# Reshaping a nanobody against ribosomal protein uL23

A methionine sits at the very tip of our target, a greasy final residue right after a negatively charged aspartate. The target is large ribosomal subunit protein uL23 from Planctomycetota, and the binder is a nanobody of 118 residues.

Target sequence: MRDPRQIVLRPLLNEKGELLKQRVRAYPFEVAVSATKIEIRNAIEQIFDNVKVVAVRTMMRKGKMRRLRYKTGRTRHWKRALVFLSPDSTIDM

Starting nanobody: QVQLVESGGGLVQPGGSLRLSCAASGFTFSKYSMNWYRQVPGQGLEWVTSIFPGGFIFYADSVKGRFTVSRDNPKSTVSLQMNSLKPEDTGVYYCMAPDRIDSTVRHWGQGTQVTVSS

The predicted pose of the binder on its target:
Amino acid sequence: MRDPRQIVLRPLLNEKGELLKQRVRAYPFEVAVSATKIEIRNAIEQIFDNVKVVAVRTMMRKGKMRRLRYKTGRTRHWKRALVFLSPDSTIDM
Amino acid sequence: QVQLVESGGGLVQPGGSLRLSCAASGFTFSKYSMNWYRQVPGQGLEWVTSIFPGGFIFYADSVKGRFTVSRDNPKSTVSLQMNSLKPEDTGVYYCMAPDRIDSTVRHWGQGTQVTVSS
Repeated sequence: MRDPRQIVLRPLLNEKGELLKQRVRAYPFEVAVSATKIEIRNAIEQIFDNVKVVAVRTMMRKGKMRRLRYKTGRTRHWKRALVFLSPDSTIDM
Repeated sequence: QVQLVESGGGLVQPGGSLRLSCAASGFTFSKYSMNWYRQVPGQGLEWVTSIFPGGFIFYADSVKGRFTVSRDNPKSTVSLQMNSLKPEDTGVYYCMAPDRIDSTVRHWGQGTQVTVSS
């Protein structure tokens, strides 16, 4: 098993992420592009105490368009994961 | 009664460093995740970093590599070492601990002002 810190890169703590947590107990994270749903589940359960993952959904996201002076470029593609927890589990953040 | 008190803010030139501290009381500190947020003028609250009881740490992309969070469980403190400060880092910095019993409750400090200006 890979180090959980290499699989789960950061939580996506924006306004949309907070609504997902409150309404459907779905926790959005950026994860390694190569990470599988099984690796993500195992990493989340290792990182956070007393957490049971019931589903993981992943999607590939295009990089952001950035403007530096008069040039436009795209950052690298990245992977988003939605981690769904059992009713008696939460991630405190 | 849960209390969080931030300190260590101040005025610093771009490229400088500051170390913020958050003293916690009223709960079993070692069991709580601790978080830093900032209020940037004209913007909403922005998440900066989180440190979990098991020692896992996450950083916002805007501060990664420049900021380092740490906790001292015996002293019930969390610290934020801020290096290579930019004017964009100016704001009021808050520490926050989510309540372990009521997941809708967040405990916030009063905040400490950080100003990065030439």

Every structure and binding effect here comes from computation, with nothing measured. Numbering runs sequentially along each chain rather than following an antibody scheme.

At the start, the binder's CDR1 and CDR3 loops meet the target's tail, D92 and M93. CDR2 lays F52, F56 and F58 across a largely hydrophobic patch around target P11, I47 and F48. From the framework, W47 touches target P11 and L13, and D61 forms a salt bridge with target R10. Each candidate mutates the current lead and is compared with it.

## F56I/F58Y

Q: What happens when two CDR2 phenylalanines change together?

A: The candidate ranks far lower, with no reliable binding pose. In the lead, F56 rests on target P4, R5 and I47, while F58 covers the V8 to P11 stretch, I47 and F48. Losing one ring or adding a hydroxyl to the other could spoil that fit.

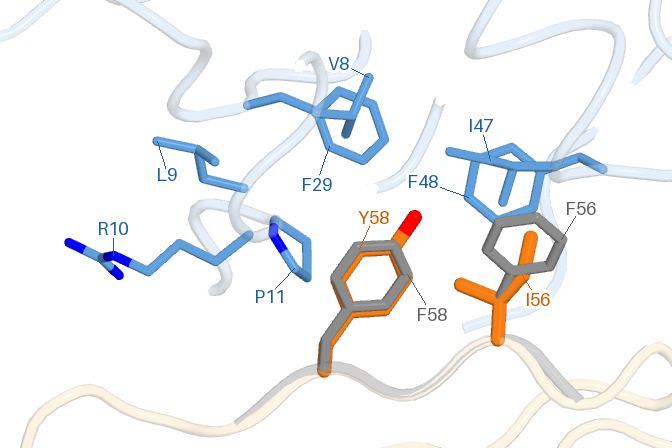
F56I/F58Y laid onto the lead's pose near target V8 to P11, I47 and F48, with old side chains gray, new ones orange and target residues blue. Here and below, any dashes link polar atoms that lie close in one sampled model; the text counts only contacts that most of the models share.

## M96L/R100I

Q: How do leucine and isoleucine fare in CDR3?

A: They are expected to hurt, and the pose becomes uncertain. Binder M96 only grazes target M93, as R100 does target D92, so these light contacts explain little.

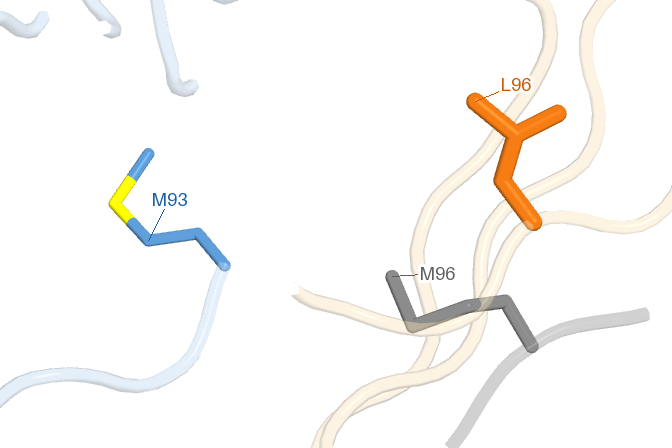
M96L beside target M93.

## S33G

Q: What does removing a CDR1 side chain do?

A: It is expected to help, and S33G enters the lead. Serine hydrogen-bonds to the backbone of target D92, whereas glycine bonds to D92 through its own backbone. Binder N35 and F52 also reach D92, and S103 meets target T90, though P98 loses target M93. The extra room probably lets the tail settle closer.

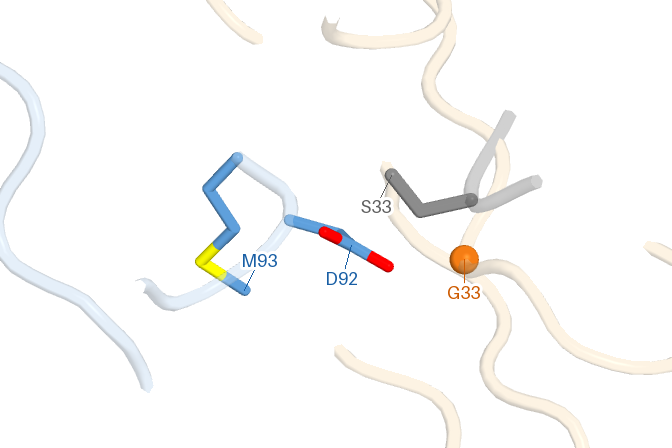
S33G beside target D92 and M93.

## S50R/Y59N

Q: How do arginine and asparagine work out in CDR2?

A: This pair ranks much lower and yields no dependable pose. Binder S50 only brushes target M93, and Y59 has no consistent target contact. Arginine may crowd the tail, but its effect cannot be separated from that of Y59N.

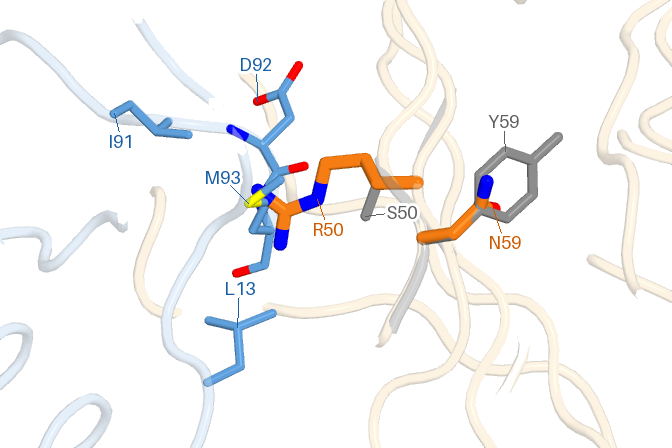
S50R/Y59N laid onto the lead's pose near target L13 and I91 to M93.

## S50L

Q: What about leucine in place of that serine?

A: The candidate ranks lower, without a trustworthy pose. Leucine seems a natural partner for target M93, but the space serine occupies may be too small for it.

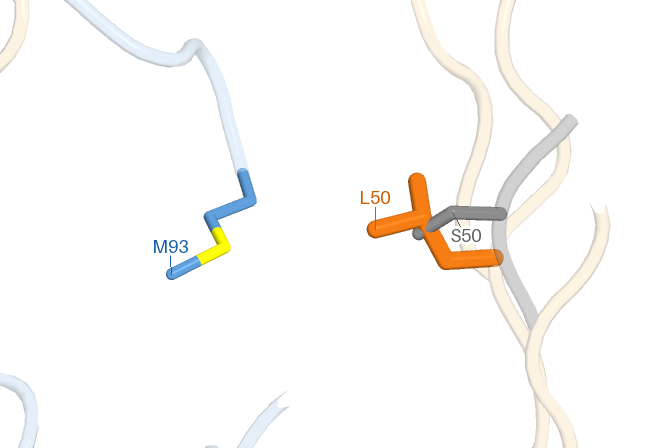
S50L beside target M93.

## G55I

Q: What follows from giving a CDR2 glycine a branched side chain?

A: It is expected to hurt badly, leaving the pose unresolved. Binder G55 hardly touches target R5, so the cause may lie within the loop, where glycine allows backbone angles that isoleucine resists.

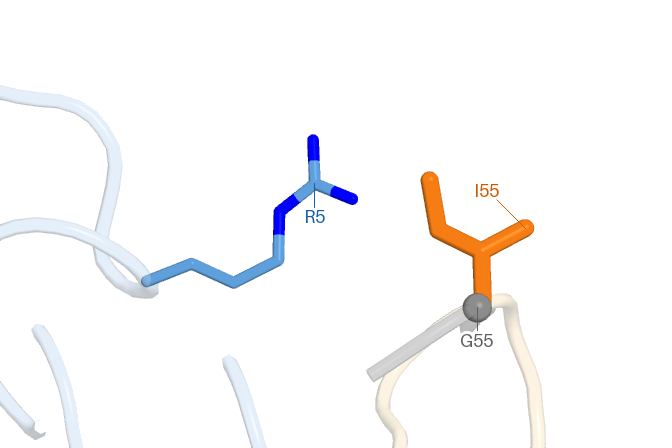
G55I near target R5.

## G54R

Q: And arginine at the neighboring glycine?

A: G54R ranks higher and joins the lead. Where glycine merely skims target R5, arginine hydrogen-bonds to the backbone of target E45 and Q46, and lies against D49 in a salt bridge. The end of a helix exposes backbone carbonyls, which, together with the nearby acid, plausibly suit a long, positive side chain.

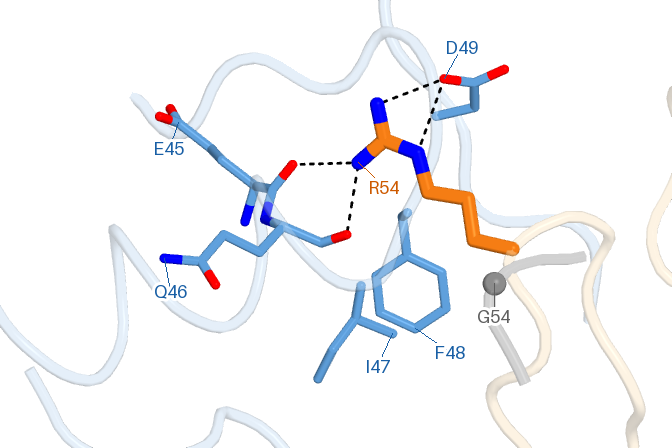
G54R beside target E45 to D49.

## S50K

Q: How does lysine do next to the target's tail?

A: It ranks far lower, and no convincing pose replaces serine's light touch on target M93. Arginine, leucine and lysine differ in chemistry but all outsize serine, suggesting that room is the limit at binder position 50.

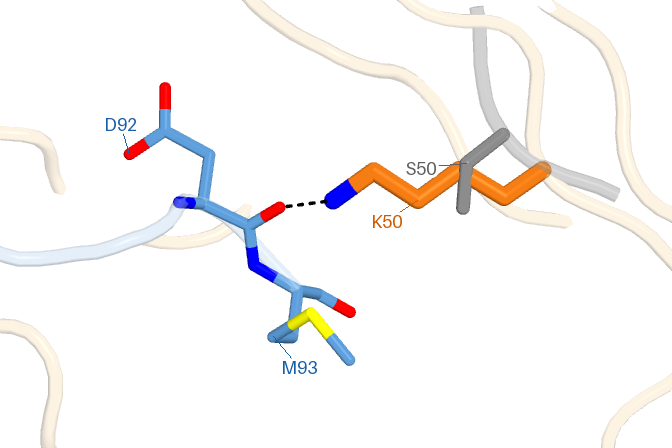
S50K near target D92 and M93.

## P98L

Q: What if the CDR3 proline becomes leucine?

A: This is expected to hurt severely, with no settled pose. Binder P98 sits against target D92. Leucine may give up proline's hold on the loop's shape while offering no polar bond in return.

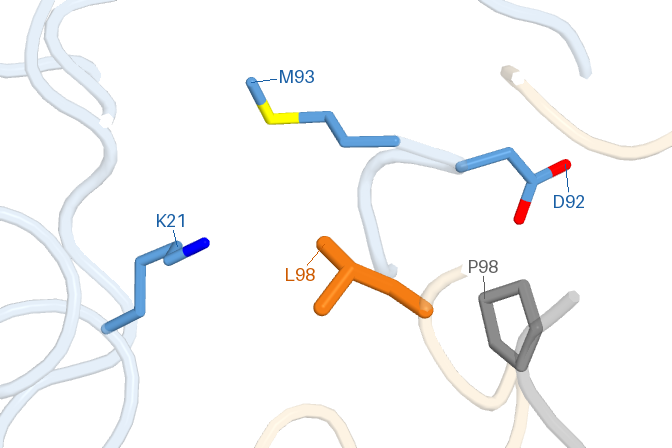
P98L near target K21, D92 and M93.

## M96T

Q: What does a shorter, polar residue do at the base of CDR3?

A: It ranks much lower. Binder M96, which by now packs against target M93, gives way to a threonine with no lasting target contact. G33 and N35 lose their hydrogen bonds to target D92, and new contacts elsewhere, such as binder Y37 on target L13, do not compensate. Methionine's reach apparently helps seat the tail.

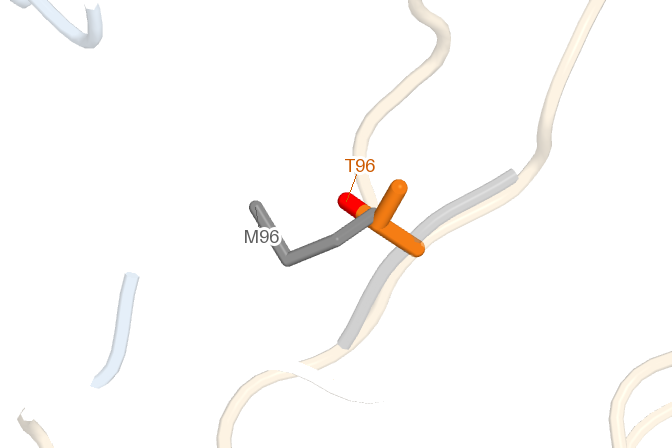
M96T with the old binder laid onto the new pose, where no target residue is close enough to draw.

## G33H/F56Y

Q: How do histidine in CDR1 and tyrosine in CDR2 combine?

A: Together they are expected to hurt greatly, and the pose is unreliable. Histidine adds bulk where binder G33 bonds to target D92, and tyrosine adds a hydroxyl near target P4, R5 and I47. This candidate alone cannot say which matters.

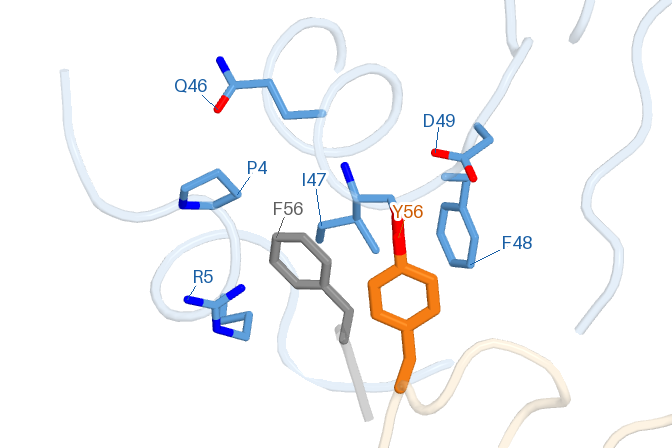
F56Y among target P4, R5 and Q46 to D49.

## F56Y/P98R

Q: What if that tyrosine comes with a CDR3 arginine?

A: The pair ranks higher, and both mutations are carried forward. Y56 keeps the ring's contacts and adds a hydrogen bond to target Q46. R98 stays against target D92 and bonds to the backbone of M93, despite the like charge of target K21 nearby. The salt bridge to target D49 passes from binder R54 to R100.

Neither mutation can claim the gain alone, but tyrosine's acceptance here points to G33H as the earlier problem.

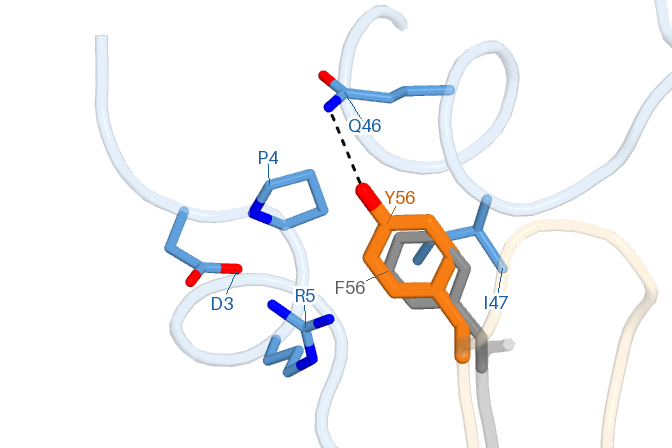
F56Y beside target D3, P4, R5, Q46 and I47.

## G33S/P53S

Q: What comes of serines at binder positions 33 and 53?

A: The candidate ranks far lower and lacks a credible pose. P53 barely reaches target D49, while G33 bonds to target D92. Restoring the original serine may crowd the tail, although removing proline could also alter CDR2.

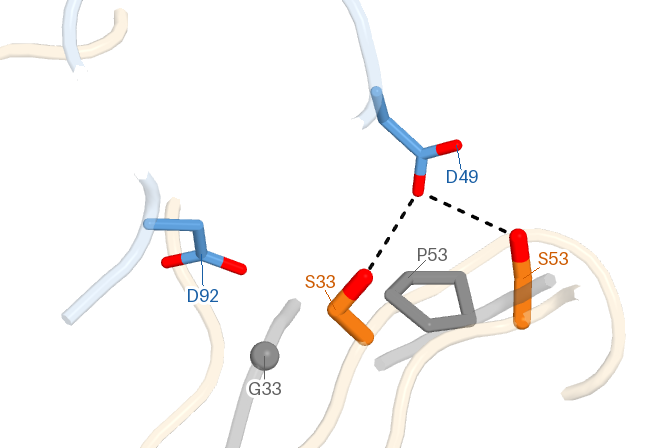
G33S/P53S near target D49 and D92.

## F52T/P53S

Q: How does P53S fare alongside a threonine?

A: This combination is expected to help and becomes the current lead. Binder F52 lies against target F48, D92 and M93. The smaller T52 keeps F48 and adds a hydrogen bond to the backbone of target I47, while S53, like proline, only grazes D49.

Elsewhere, binder S50 packs against target M93, W47 forms a backbone hydrogen bond with target N14, and R54 regains its salt bridge, though R100 and R106 lose theirs to target D92 and E18. The two mutations share the credit, and G33S now looks the likelier cause of the previous drop.

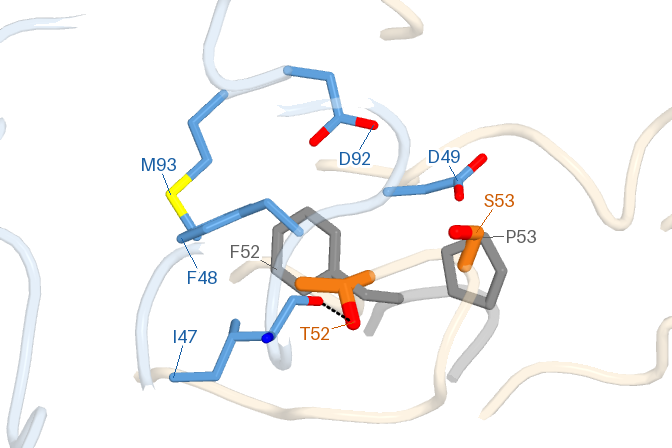
F52T/P53S near target I47 to D49, D92 and M93.

## Y56S/F58V

Q: What happens with smaller residues in place of the CDR2 rings?

A: They are expected to hurt heavily, and no firm pose emerges. Binder Y56 covers target P4, R5 and I47, and F58 spans V8 to P11, I47 and M93. Serine and valine probably cannot fill so much surface.

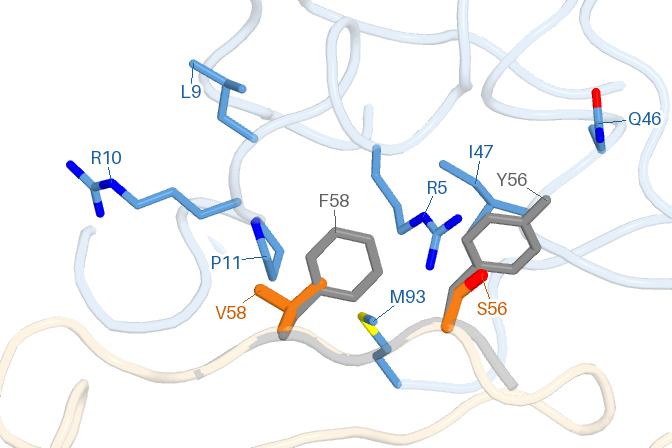
Y56S/F58V laid onto the lead's pose near target R5, L9 to P11, Q46, I47 and M93.

## R54K/F58L

Q: How do lysine for arginine and leucine for phenylalanine compare?

A: The candidate ranks far lower. K54 keeps the backbone bonds to target E45 and Q46 but drops the D49 salt bridge. L58 holds on to target P11 and M93 while losing V8, L9, R10 and I47. Both lose contacts, so either could contribute.

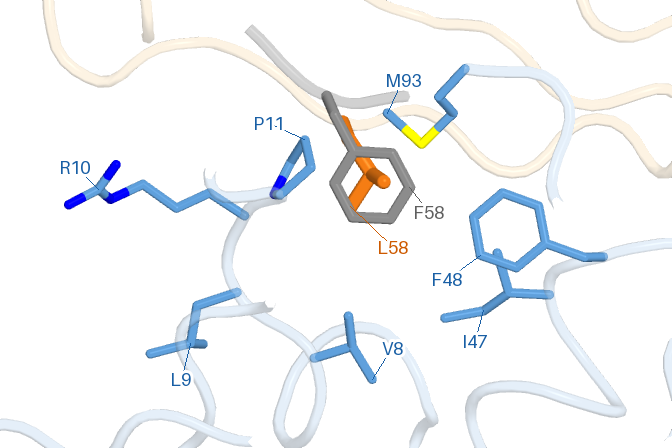
F58L near target V8 to P11, I47, F48 and M93.

## What this target wants from a binder

The best design carries S33G/F52T/P53S/G54R/F56Y/P98R. It ranks far higher than the start, and its predicted interface is confident.

Final sequence: QVQLVESGGGLVQPGGSLRLSCAASGFTFSKYGMNWYRQVPGQGLEWVTSITSRGYIFYADSVKGRFTVSRDNPKSTVSLQMNSLKPEDTGVYYCMARDRIDSTVRHWGQGTQVTVSS

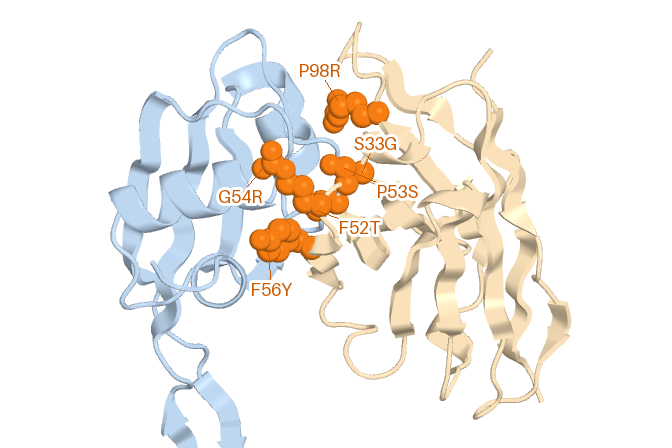
The final complex, with the target pale blue, the binder pale orange and the side chains that differ from the start as orange spheres.

At the target's tail, the predictions favor room and hydrogen bonds. Binder G33 and N35 hold D92, a small S50 fits against M93, and R98 bonds to the backbone of I91 and M93. Methionine is preferred to threonine at binder position 96.

Over the target's hydrophobic patch, they favor broad aromatic cover from binder Y56 and F58, flanked by framework W47 and the salt bridge from D61 to target R10. Around the target's helix end, they favor polar partners: binder T52 for the I47 backbone, R54 for the E45 and Q46 backbone, and both R54 and R100 for D49.

The predictions argue against bulk at binder positions 33 and 50, isoleucine at 55 and leucine at 98. They also disfavor shrinking the rings at 56 and 58, though those changes appear only in paired mutations.